# Fitting an antibody Fv to a bacterial plasmid stabilization protein

This site on a bacterial plasmid stabilization protein poses a problem of mixed chemistry. Its helices present hydrophobic side chains among acidic and basic ones, so a binder must cover the greasy patches without stranding charges away from water.

Target sequence: MTRRTRRATKDLEQLPDVLLAKAEALIERLQTEPALGKKLKGRLEGKRSLRLGRTHRIIYCVDPLVVLTIVPRKDAYR

Starting Fv: VH: QVQLVQSGAEVKKPGASVKVSCKAFGYTFTHFDLHWVRQAPGQGLEWVGWIRPANGNTNYAQKFQGRVTMTRDTSISTAYMELSRLRSDDTAVYYCARDNKLLKEFGIWGQGTMVTVSS VL: DIQMTQSPSSVSASVGDRVTIACRASESISSYLNWYQQRPGKAPQLLIYAADLLKSGVPSRFSGSGSGTDFTLTINSLQPEDFATYYCQQGYSSTWTFGGGTKLEIK

Predicted complex (target, then binder):
């Protein structure tokens, strides 16, 4: 089971059902494909971004693999 | 909007079976697991088991193994719980509740179905 | 099965009081502990998930704490509508279990 921050858990609770179901599938894939998301730069160095539908991003790190937040795409690099 | 609607109250004799239905509205039925939880009059909540509508897989509490069968019909977004060889101590309100697989909590509950088992 | 033990089984308190309800798991459940409120004749309603996260729309006077085996639900400034029975529930193992419940009576 992929580790999640408390913030990520709260973000999941607030998702619409369709995005929550997609997030479940993507987070499970990270266990075998941790590099699936795009590598981030700058102050987000060491983090990755994975698309969640059209409107959101899953922000996570590897080593260890941890889901950090799920945010609207407009907020993903703040 | 999102809701679970259960079948009406049942009165049964010991030794009979009962089948309770739970119809899902407002979401994609196969995306979430459904659990059954019962509550005898004046007593606490007791987990019976779950079904995964996408594939029909089930998991039952040990106490109910061999007496409970959970099924679903995805064409009408409906789950069923059948309990056989009823006893008077099976008298309870039976709830269905939706689990989201990541959060492992019951945010959506049906209204409950009273099952009375009496001689 | 993981056994969930709630205490007290009932508590009487006045409006405005702070009430704390305890829940103990027979083995570690990490933070996979939920709290429900059940009013008479109604289905349970989720208050707290993941040990201490407030469900959207639940008043902030409710809070949860703990991890591992020992958990608490706290109601700050008790209101008349808080008369209900409270249940903890673990979703950690493959078989889910509830605590025995705590009936909160308003004096």
């Amino acid at each position: 089971m992929t580790r999640r921050t408390r913030r990520a858990t709260k973000d999941l609770e607030q998702l619409p059902d369709v995005l929550l179901a997609k997030a479940e599938a993507l987070i499970e894939r990270l266990q075998t494909e941790p590099a699936l998301g795009k590598k981030l730069k700058g102050r987000l160095e060491g983090k990755r971004s994975l698309r969640l539908g059209r409107t959101h991003r899953i922000i996570y790190c590897v080593d260890p693999l941890v889901v950090l937040t799920i945010v609207p795409r407009k907020d993903a690099y703040r | 909007q999102v809701q679970l609607v259960q079948s009406g109250a049942e009165v049964k004799k010991p030794g009979a079976s009962v089948k309770v239905s739970c119809k899902a509205f407002g979401y994609t039925f196969t995306h979430f697991d459904l659990h059954w939880v019962r509550q005898a009059p004046g007593q606490g909540l007791e987990w019976v088991g779950w079904i995964r509508p996408a594939n029909g897989n089930t998991n039952y509490a040990q106490k109910f193994q061999g007496r409970v069968t959970m099924t679903r019909d995805t064409s009408i977004s409906t789950a069923y719980m059948e309990l056989s060889r009823l006893r008077s101590d099976d008298t309870a309100v039976y709830y269905c509740a939706r689990d989201n697989k990541l959060l492992k909590e019951f945010g959506i509950w049906g209204q409950g179905t009273m099952v009375t088992v009496s001689s | 099965d993981i056994q969930m033990t709630q205490s007290p089984s009932s508590v009487s308190a006045s409006v405005g009081d702070r009430v704390t309800i305890a829940c103990r798991a027979s083995e570690s459940i990490s933070s996979y502990l939920n709290w429900y409120q059940q009013r008479p004749g109604k289905a349970p309603q989720l208050l707290i998930y993941a040990a201490d996260l407030l469900k959207s729309g639940v008043p902030s006077r409710f809070s949860g704490s703990g991890s591992g085996t020992d958990f608490t639900l706290t109601i700050n400034s008790l209101q008349p509508e808080d008369f209900a029975t409270y249940y903890c529930q673990q979703g950690y193992s493959s078989t889910w279990t509830f605590g025995g419940g705590t009936k909160l009576e308003i004096k």

All structures and outcomes here are computed, not measured, and real binding may differ. Numbering is sequential along each chain, and binder residues are marked VH or VL.

Initially, VH L102 and L103 in CDR-H3 rest against target L12, while VH R98 pairs with target D17. VL Y49 and CDR-L2 face the helix running from target R6 to E13. Each step modifies the current lead, the best design so far.

## Step 1: VH N100->S, VH L102->M and VL Y32->E

This variant's affinity is estimated to be higher than the starting design's. VH M102 keeps leucine's backbone hydrogen bond to target R4 and its packing against L12 and E24. VH S100 only grazes target L20, and VL E32 loses a marginal contact with target M1. Flexible methionine may fit better, but no replacement is isolated. All three carry forward.

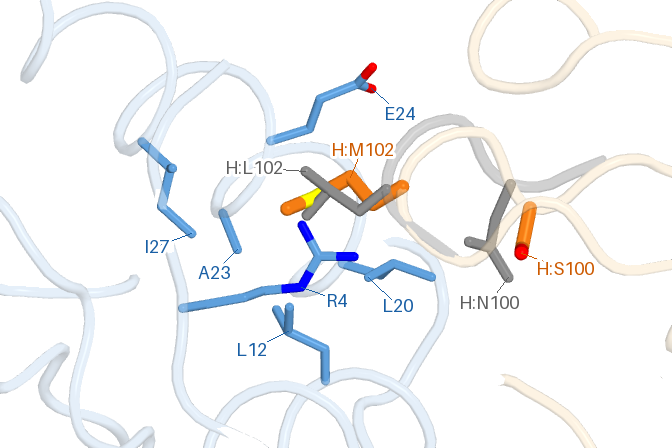
VH L102->M and N100->S near target R4, L12, L20 and E24, with old side chains gray, new ones orange and target residues blue. These views use one predicted model apiece and draw its polar contacts as dashes; only those that persist from model to model count as bonds in the text.

## Step 2: VH H31->D and VH M102->G

Predicted affinity falls sharply relative to the current lead, and no reliable pose emerges. Glycine removes the side chain lying against target L12 and E24, while aspartate puts a charge where histidine meets target A21. Either could be costly.

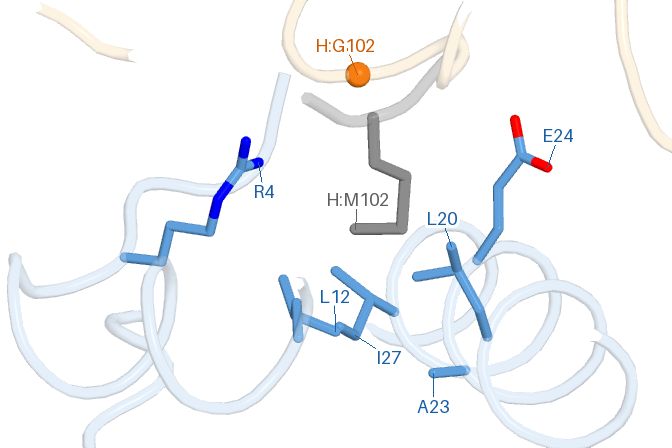
VH M102->G overlaid on the earlier pose, near target L12, E24 and I27.

## Step 3: VH R98->H and VL K55->Y

With these replacements, the Fv becomes a much weaker binder in the model and cannot be confidently placed. The original residues form salt bridges with target D17 and E13, respectively. Tyrosine and mostly neutral histidine probably cannot supply that charge pairing.

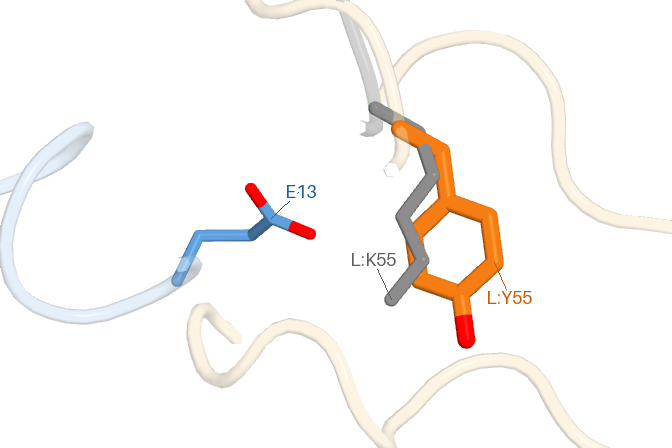
VL K55->Y overlaid on the earlier pose, beside target E13.

## Step 4: VH M102->F, VL S93->T and VL T95->R

If these three are introduced, the predicted verdict is severe impairment. Neither VL position has a steady target contact in the lead, which casts suspicion on the rigid ring replacing methionine. Without a dependable pose, that remains an inference.

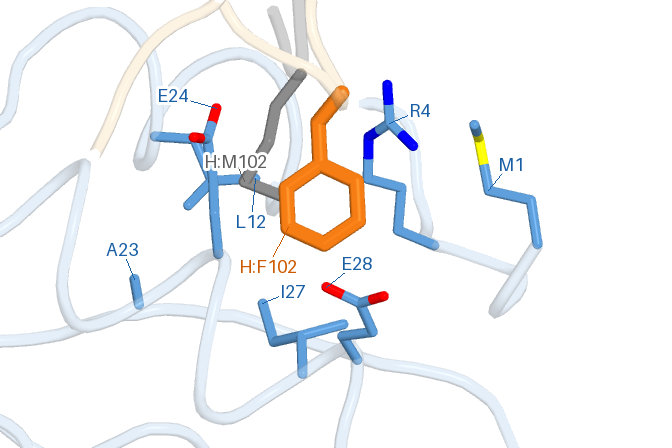
VH M102->F among target R4, L12, E24 and I27.

## Step 5: VH M102->Y and VL S56->Y

Placed in the current lead, this pair shifts modelled binding very unfavorably and leaves the pose uncertain. VL S56 hydrogen-bonds to target E13 in the lead. Bulky tyrosines could disturb both that contact and the methionine's seat beside target L12.

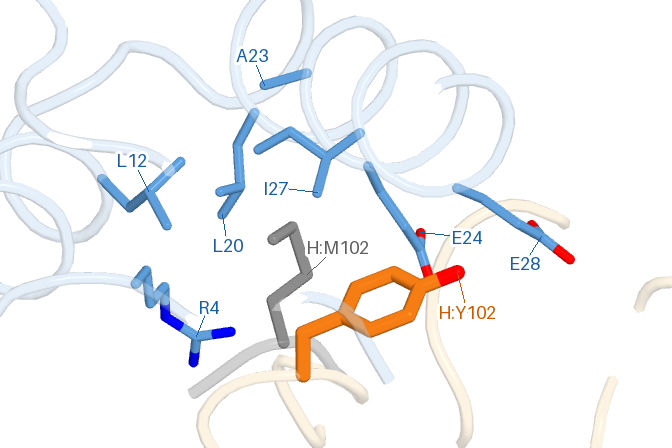
VH M102->Y overlaid on the earlier pose, near target L12, E24 and I27.

## Step 6: VH Y27->W and VH R98->Y

This variant's estimated affinity is far below the current lead's, with no trustworthy pose. VH Y27 only brushes target D17, whereas VH R98 forms a salt bridge with it. Losing the charge is the simpler explanation, though tryptophan might also distort CDR-H1.

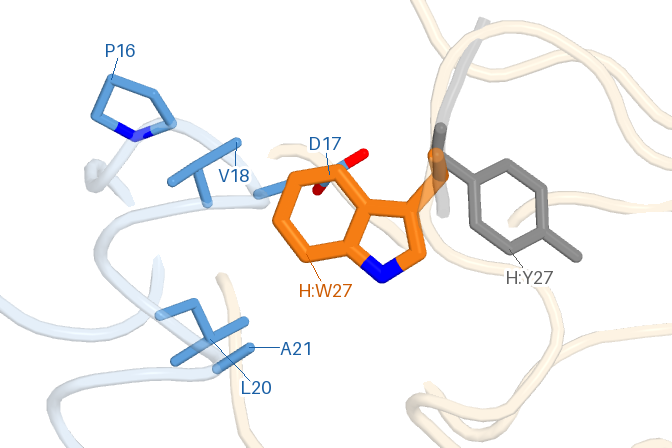
VH Y27->W overlaid on the earlier pose, near target D17, L20 and A21.

## Step 7: VH N57->E and VH D99->S

Following these replacements, predicted affinity increases. Neither position steadily touches the target before or after, so the effect appears indirect. VH K101 trades its salt bridge and packing with target E24 for a backbone hydrogen bond. VH M102 also gains a backbone bond to that glutamate and reaches target I27.

Removing the aspartate may let CDR-H3 settle differently, but the two contributions cannot be separated. Both join the lead.

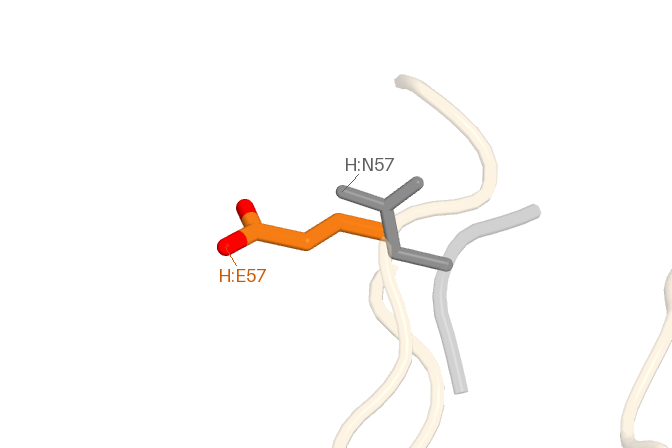
VH N57->E, with no target residue close enough to draw.

## Step 8: VH R98->I, VL S31->D and VL D52->T

Once these are introduced, the Fv is expected to bind much more weakly, and its placement is unresolved. Two salt bridges lose their binder partners: VH R98 with target D17, and VL D52 with target R6. VL S31 has no steady contact to lose.

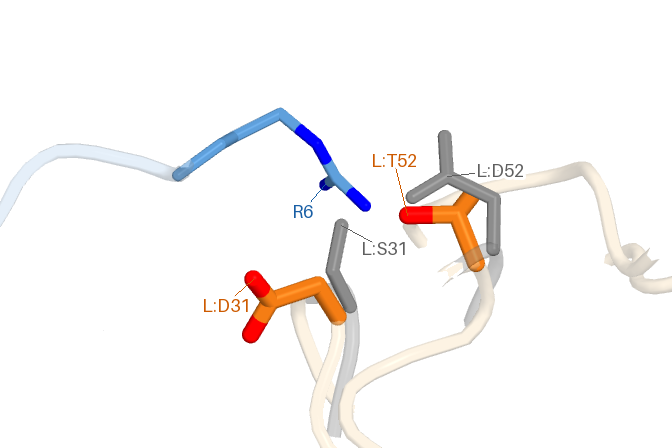
VL S31->D and D52->T overlaid on the earlier pose, with target R6.

## Step 9: VH R98->H and VL A50->E

The computed verdict for this pair is a large impairment. VH H98 still reaches target D17, but by a hydrogen bond instead of a salt bridge. VL E50 gains a salt bridge to target R4, where alanine merely skims target T9. The new pair may not repay the lost one, or glutamate may carry its own cost in shedding water.

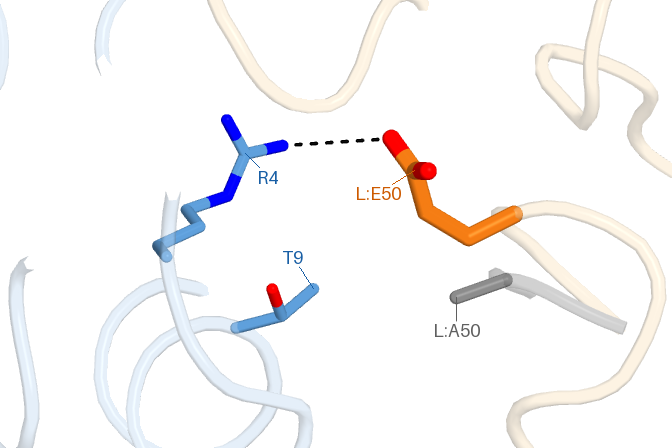
VL A50->E beside target R4 and T9.

## Step 10: VH S100->N, VL Y49->R and VL L53->V

Together, these move predicted binding steeply downward, with no convincing pose. In the lead, VL Y49 covers target T9 and E13 and hydrogen-bonds to the latter, while VL L53 meets target T9 and K10. Arginine and the shorter valine may cover this helix poorly. VH N100 restores the starting residue.

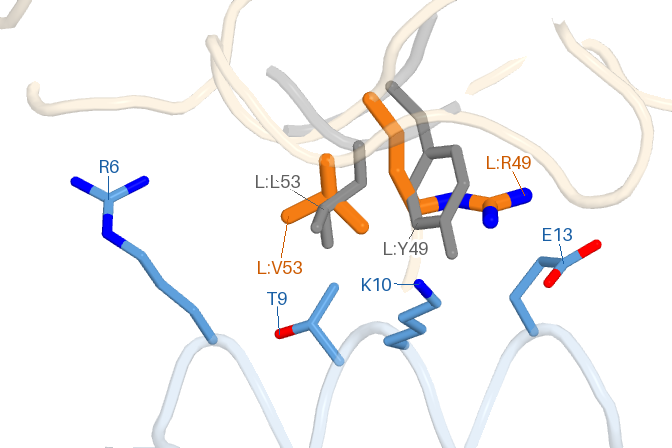
VL Y49->R and L53->V near target R6, T9, K10 and E13.

## Step 11: VH Y27->N, VH L103->D and VL K55->N

Affinity is estimated to be far lower than the current lead's, and the pose is unreliable. Aspartate replaces a leucine nestled against target L12 and E13, while VL N55 removes a positive partner of that same glutamate. Lost packing and repulsion are both plausible. VH Y27 has little direct contact to give up.

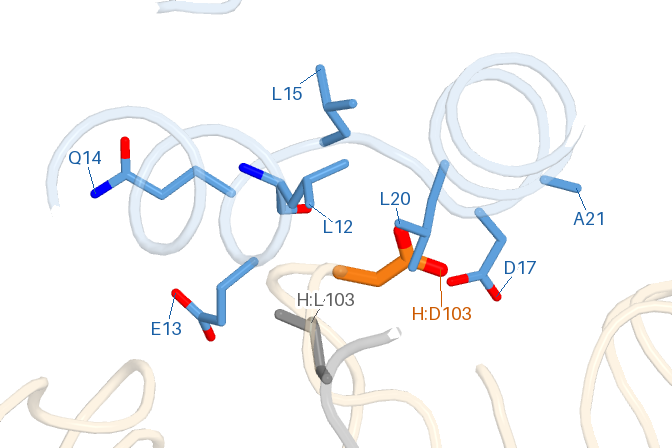
VH L103->D overlaid on the earlier pose, near target L12, E13 and L20.

## Step 12: VH S100->N, VH L103->H and VL D52->Y

Modelled affinity decreases greatly after these replacements, leaving no clear binding geometry. Histidine is a more polar neighbor for target L12 than leucine is, and tyrosine cannot keep the salt bridge to target R6. The restored asparagine may also contribute.

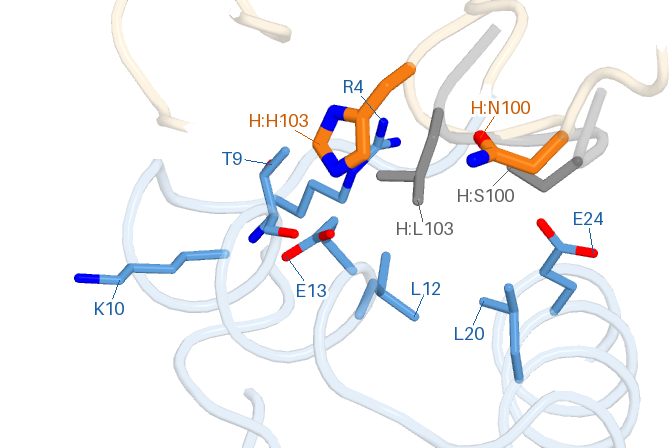
VH L103->H and S100->N overlaid on the earlier pose, near target L12, E13, L20 and E24.

## Step 13: VH F32->T and VH M102->T

With both threonines in place, the Fv becomes a far weaker predicted binder, lacking a settled pose. In the lead, VH F32 lies against target D17 and L20, and VH M102 against target M1, E24 and I27. Short, polar threonine probably fills neither space.

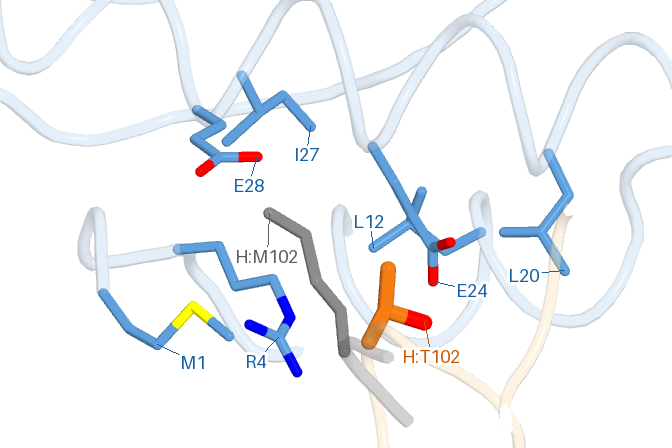
VH M102->T overlaid on the earlier pose, near target M1, E24 and I27.

## Step 14: VH F32->I and VL Y49->F

If this pair is introduced, severe impairment is expected. Isoleucine removes the flat ring against target D17 and L20, and phenylalanine lacks the hydroxyl that presumably bonds to target E13. Hydrophobicity alone seems insufficient, though there is no firm pose to inspect.

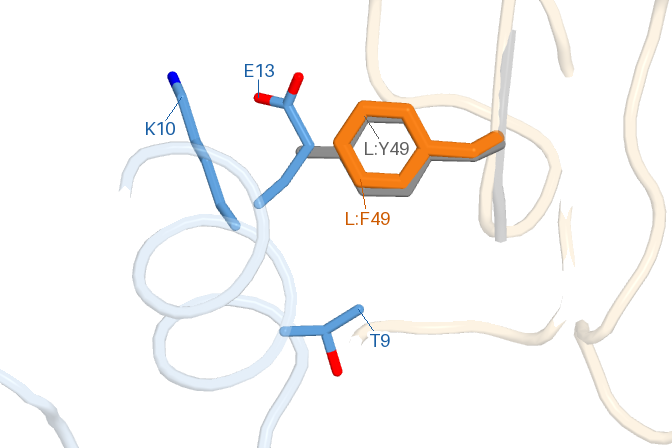
VL Y49->F overlaid on the earlier pose, near target T9, K10 and E13.

## Step 15: VH M102->F and VL L53->K

In the current lead, these shift computed binding very unfavorably. VH F102 adds packing against target R4, L12 and E28 but loses the backbone hydrogen bond to R4. VL K53 gives up target K10 and brings positive charge close to target R6. The lost bond, the repulsion or both may outweigh the broader packing.

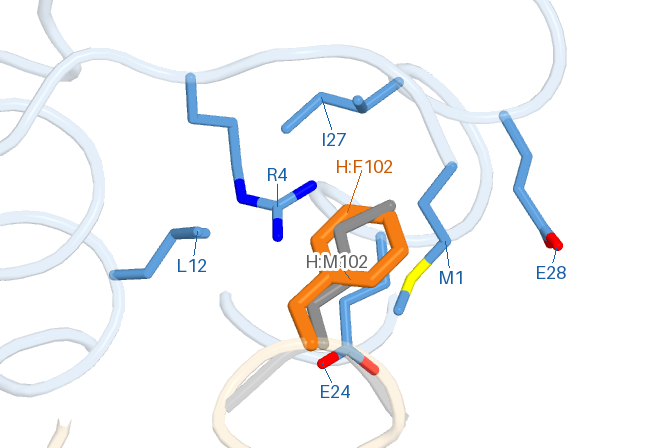
VH M102->F among target M1, R4, L12, E24, I27 and E28.

## Step 16: VH K104->R and VH E105->R

This variant's affinity is estimated to exceed the current lead's. Neither original residue holds a steady target contact. Now VH R105 lies against target E13 and forms a salt bridge with it, while VH R104 just grazes target M1.

Elsewhere, VH K101 pairs with target E28 and VH L103 reaches target L20. VL K55 and S56 lose their respective salt bridge and hydrogen bond to target E13, and VL L53 leaves target T9. The charge reversal is the likelier driver, though it is not tested alone. Both replacements are kept.

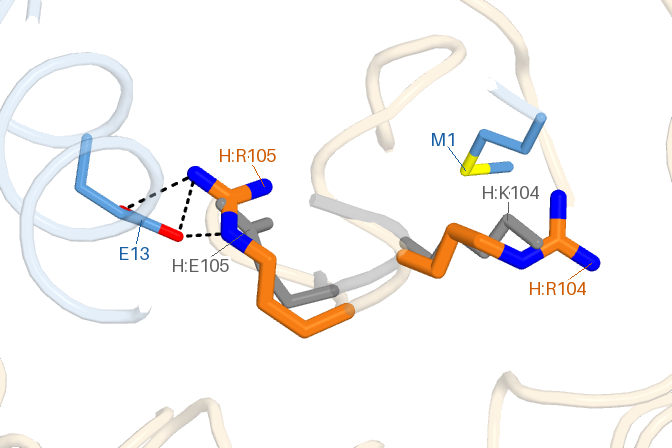
VH E105->R and K104->R with target M1 and E13.

## Step 17: VH S100->R, VH M102->G and VH R105->N

Predicted affinity drops far below the current lead's, with no credible pose. Bulky arginine replaces a serine now hydrogen-bonded to target E24, glycine strips away packing against target I27, and asparagine cannot form the salt bridge to target E13. Any of these could contribute.

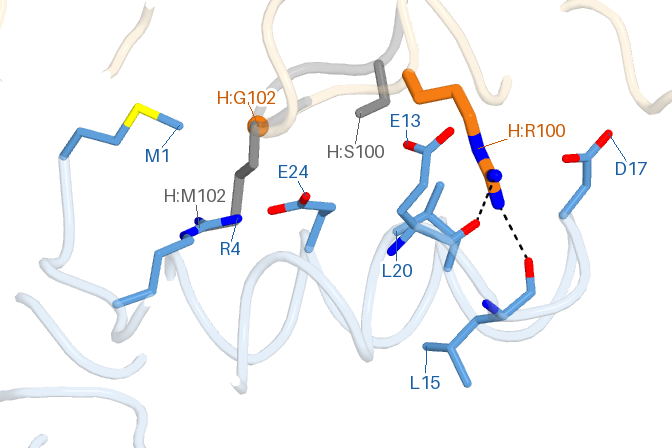
VH S100->R and M102->G near target R4, D17, L20 and E24.

## What this target wants from a binder

The best design comes from step 16 and is predicted to bind far better than the start, with a confidently modelled interface. It carries VH N57->E, D99->S, N100->S, L102->M, K104->R and E105->R, plus VL Y32->E.

Final Fv: VH: QVQLVQSGAEVKKPGASVKVSCKAFGYTFTHFDLHWVRQAPGQGLEWVGWIRPANGETNYAQKFQGRVTMTRDTSISTAYMELSRLRSDDTAVYYCARSSKMLRRFGIWGQGTMVTVSS VL: DIQMTQSPSSVSASVGDRVTIACRASESISSELNWYQQRPGKAPQLLIYAADLLKSGVPSRFSGSGSGTDFTLTINSLQPEDFATYYCQQGYSSTWTFGGGTKLEIK

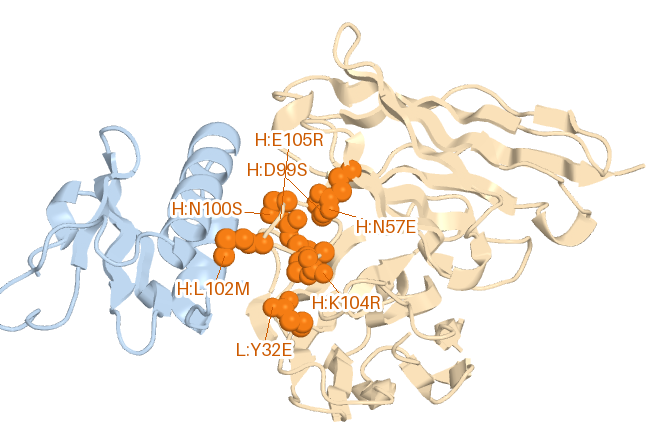
The whole final complex, with the target pale blue, the binder pale orange and side chains that differ from the start as orange spheres.

The predictions favor a hydrophobic center: flexible methionine at VH 102 against target E24 and I27, leucine at VH 103 against target L12 and L20, and an aromatic ring at VH 32. They also favor keeping CDR-H3's backbone hydrogen bonds to target R4 and E24, with a small polar residue at VH 100.

Around that center, the favored design matches charges: VH R98, R105 and K101 meet target D17, E13 and E28, respectively, and VL D52 meets target R6. VL Y49 and L53 add aromatic and aliphatic cover along the helix.

Because every step combines replacements, individual preferences remain inferences. Still, the predictions argue against tiny, short polar or aromatic residues at VH 102, polar ones at VH 103, removing the charge at VH 98 or VL 52, and placing a positive charge beside target R6.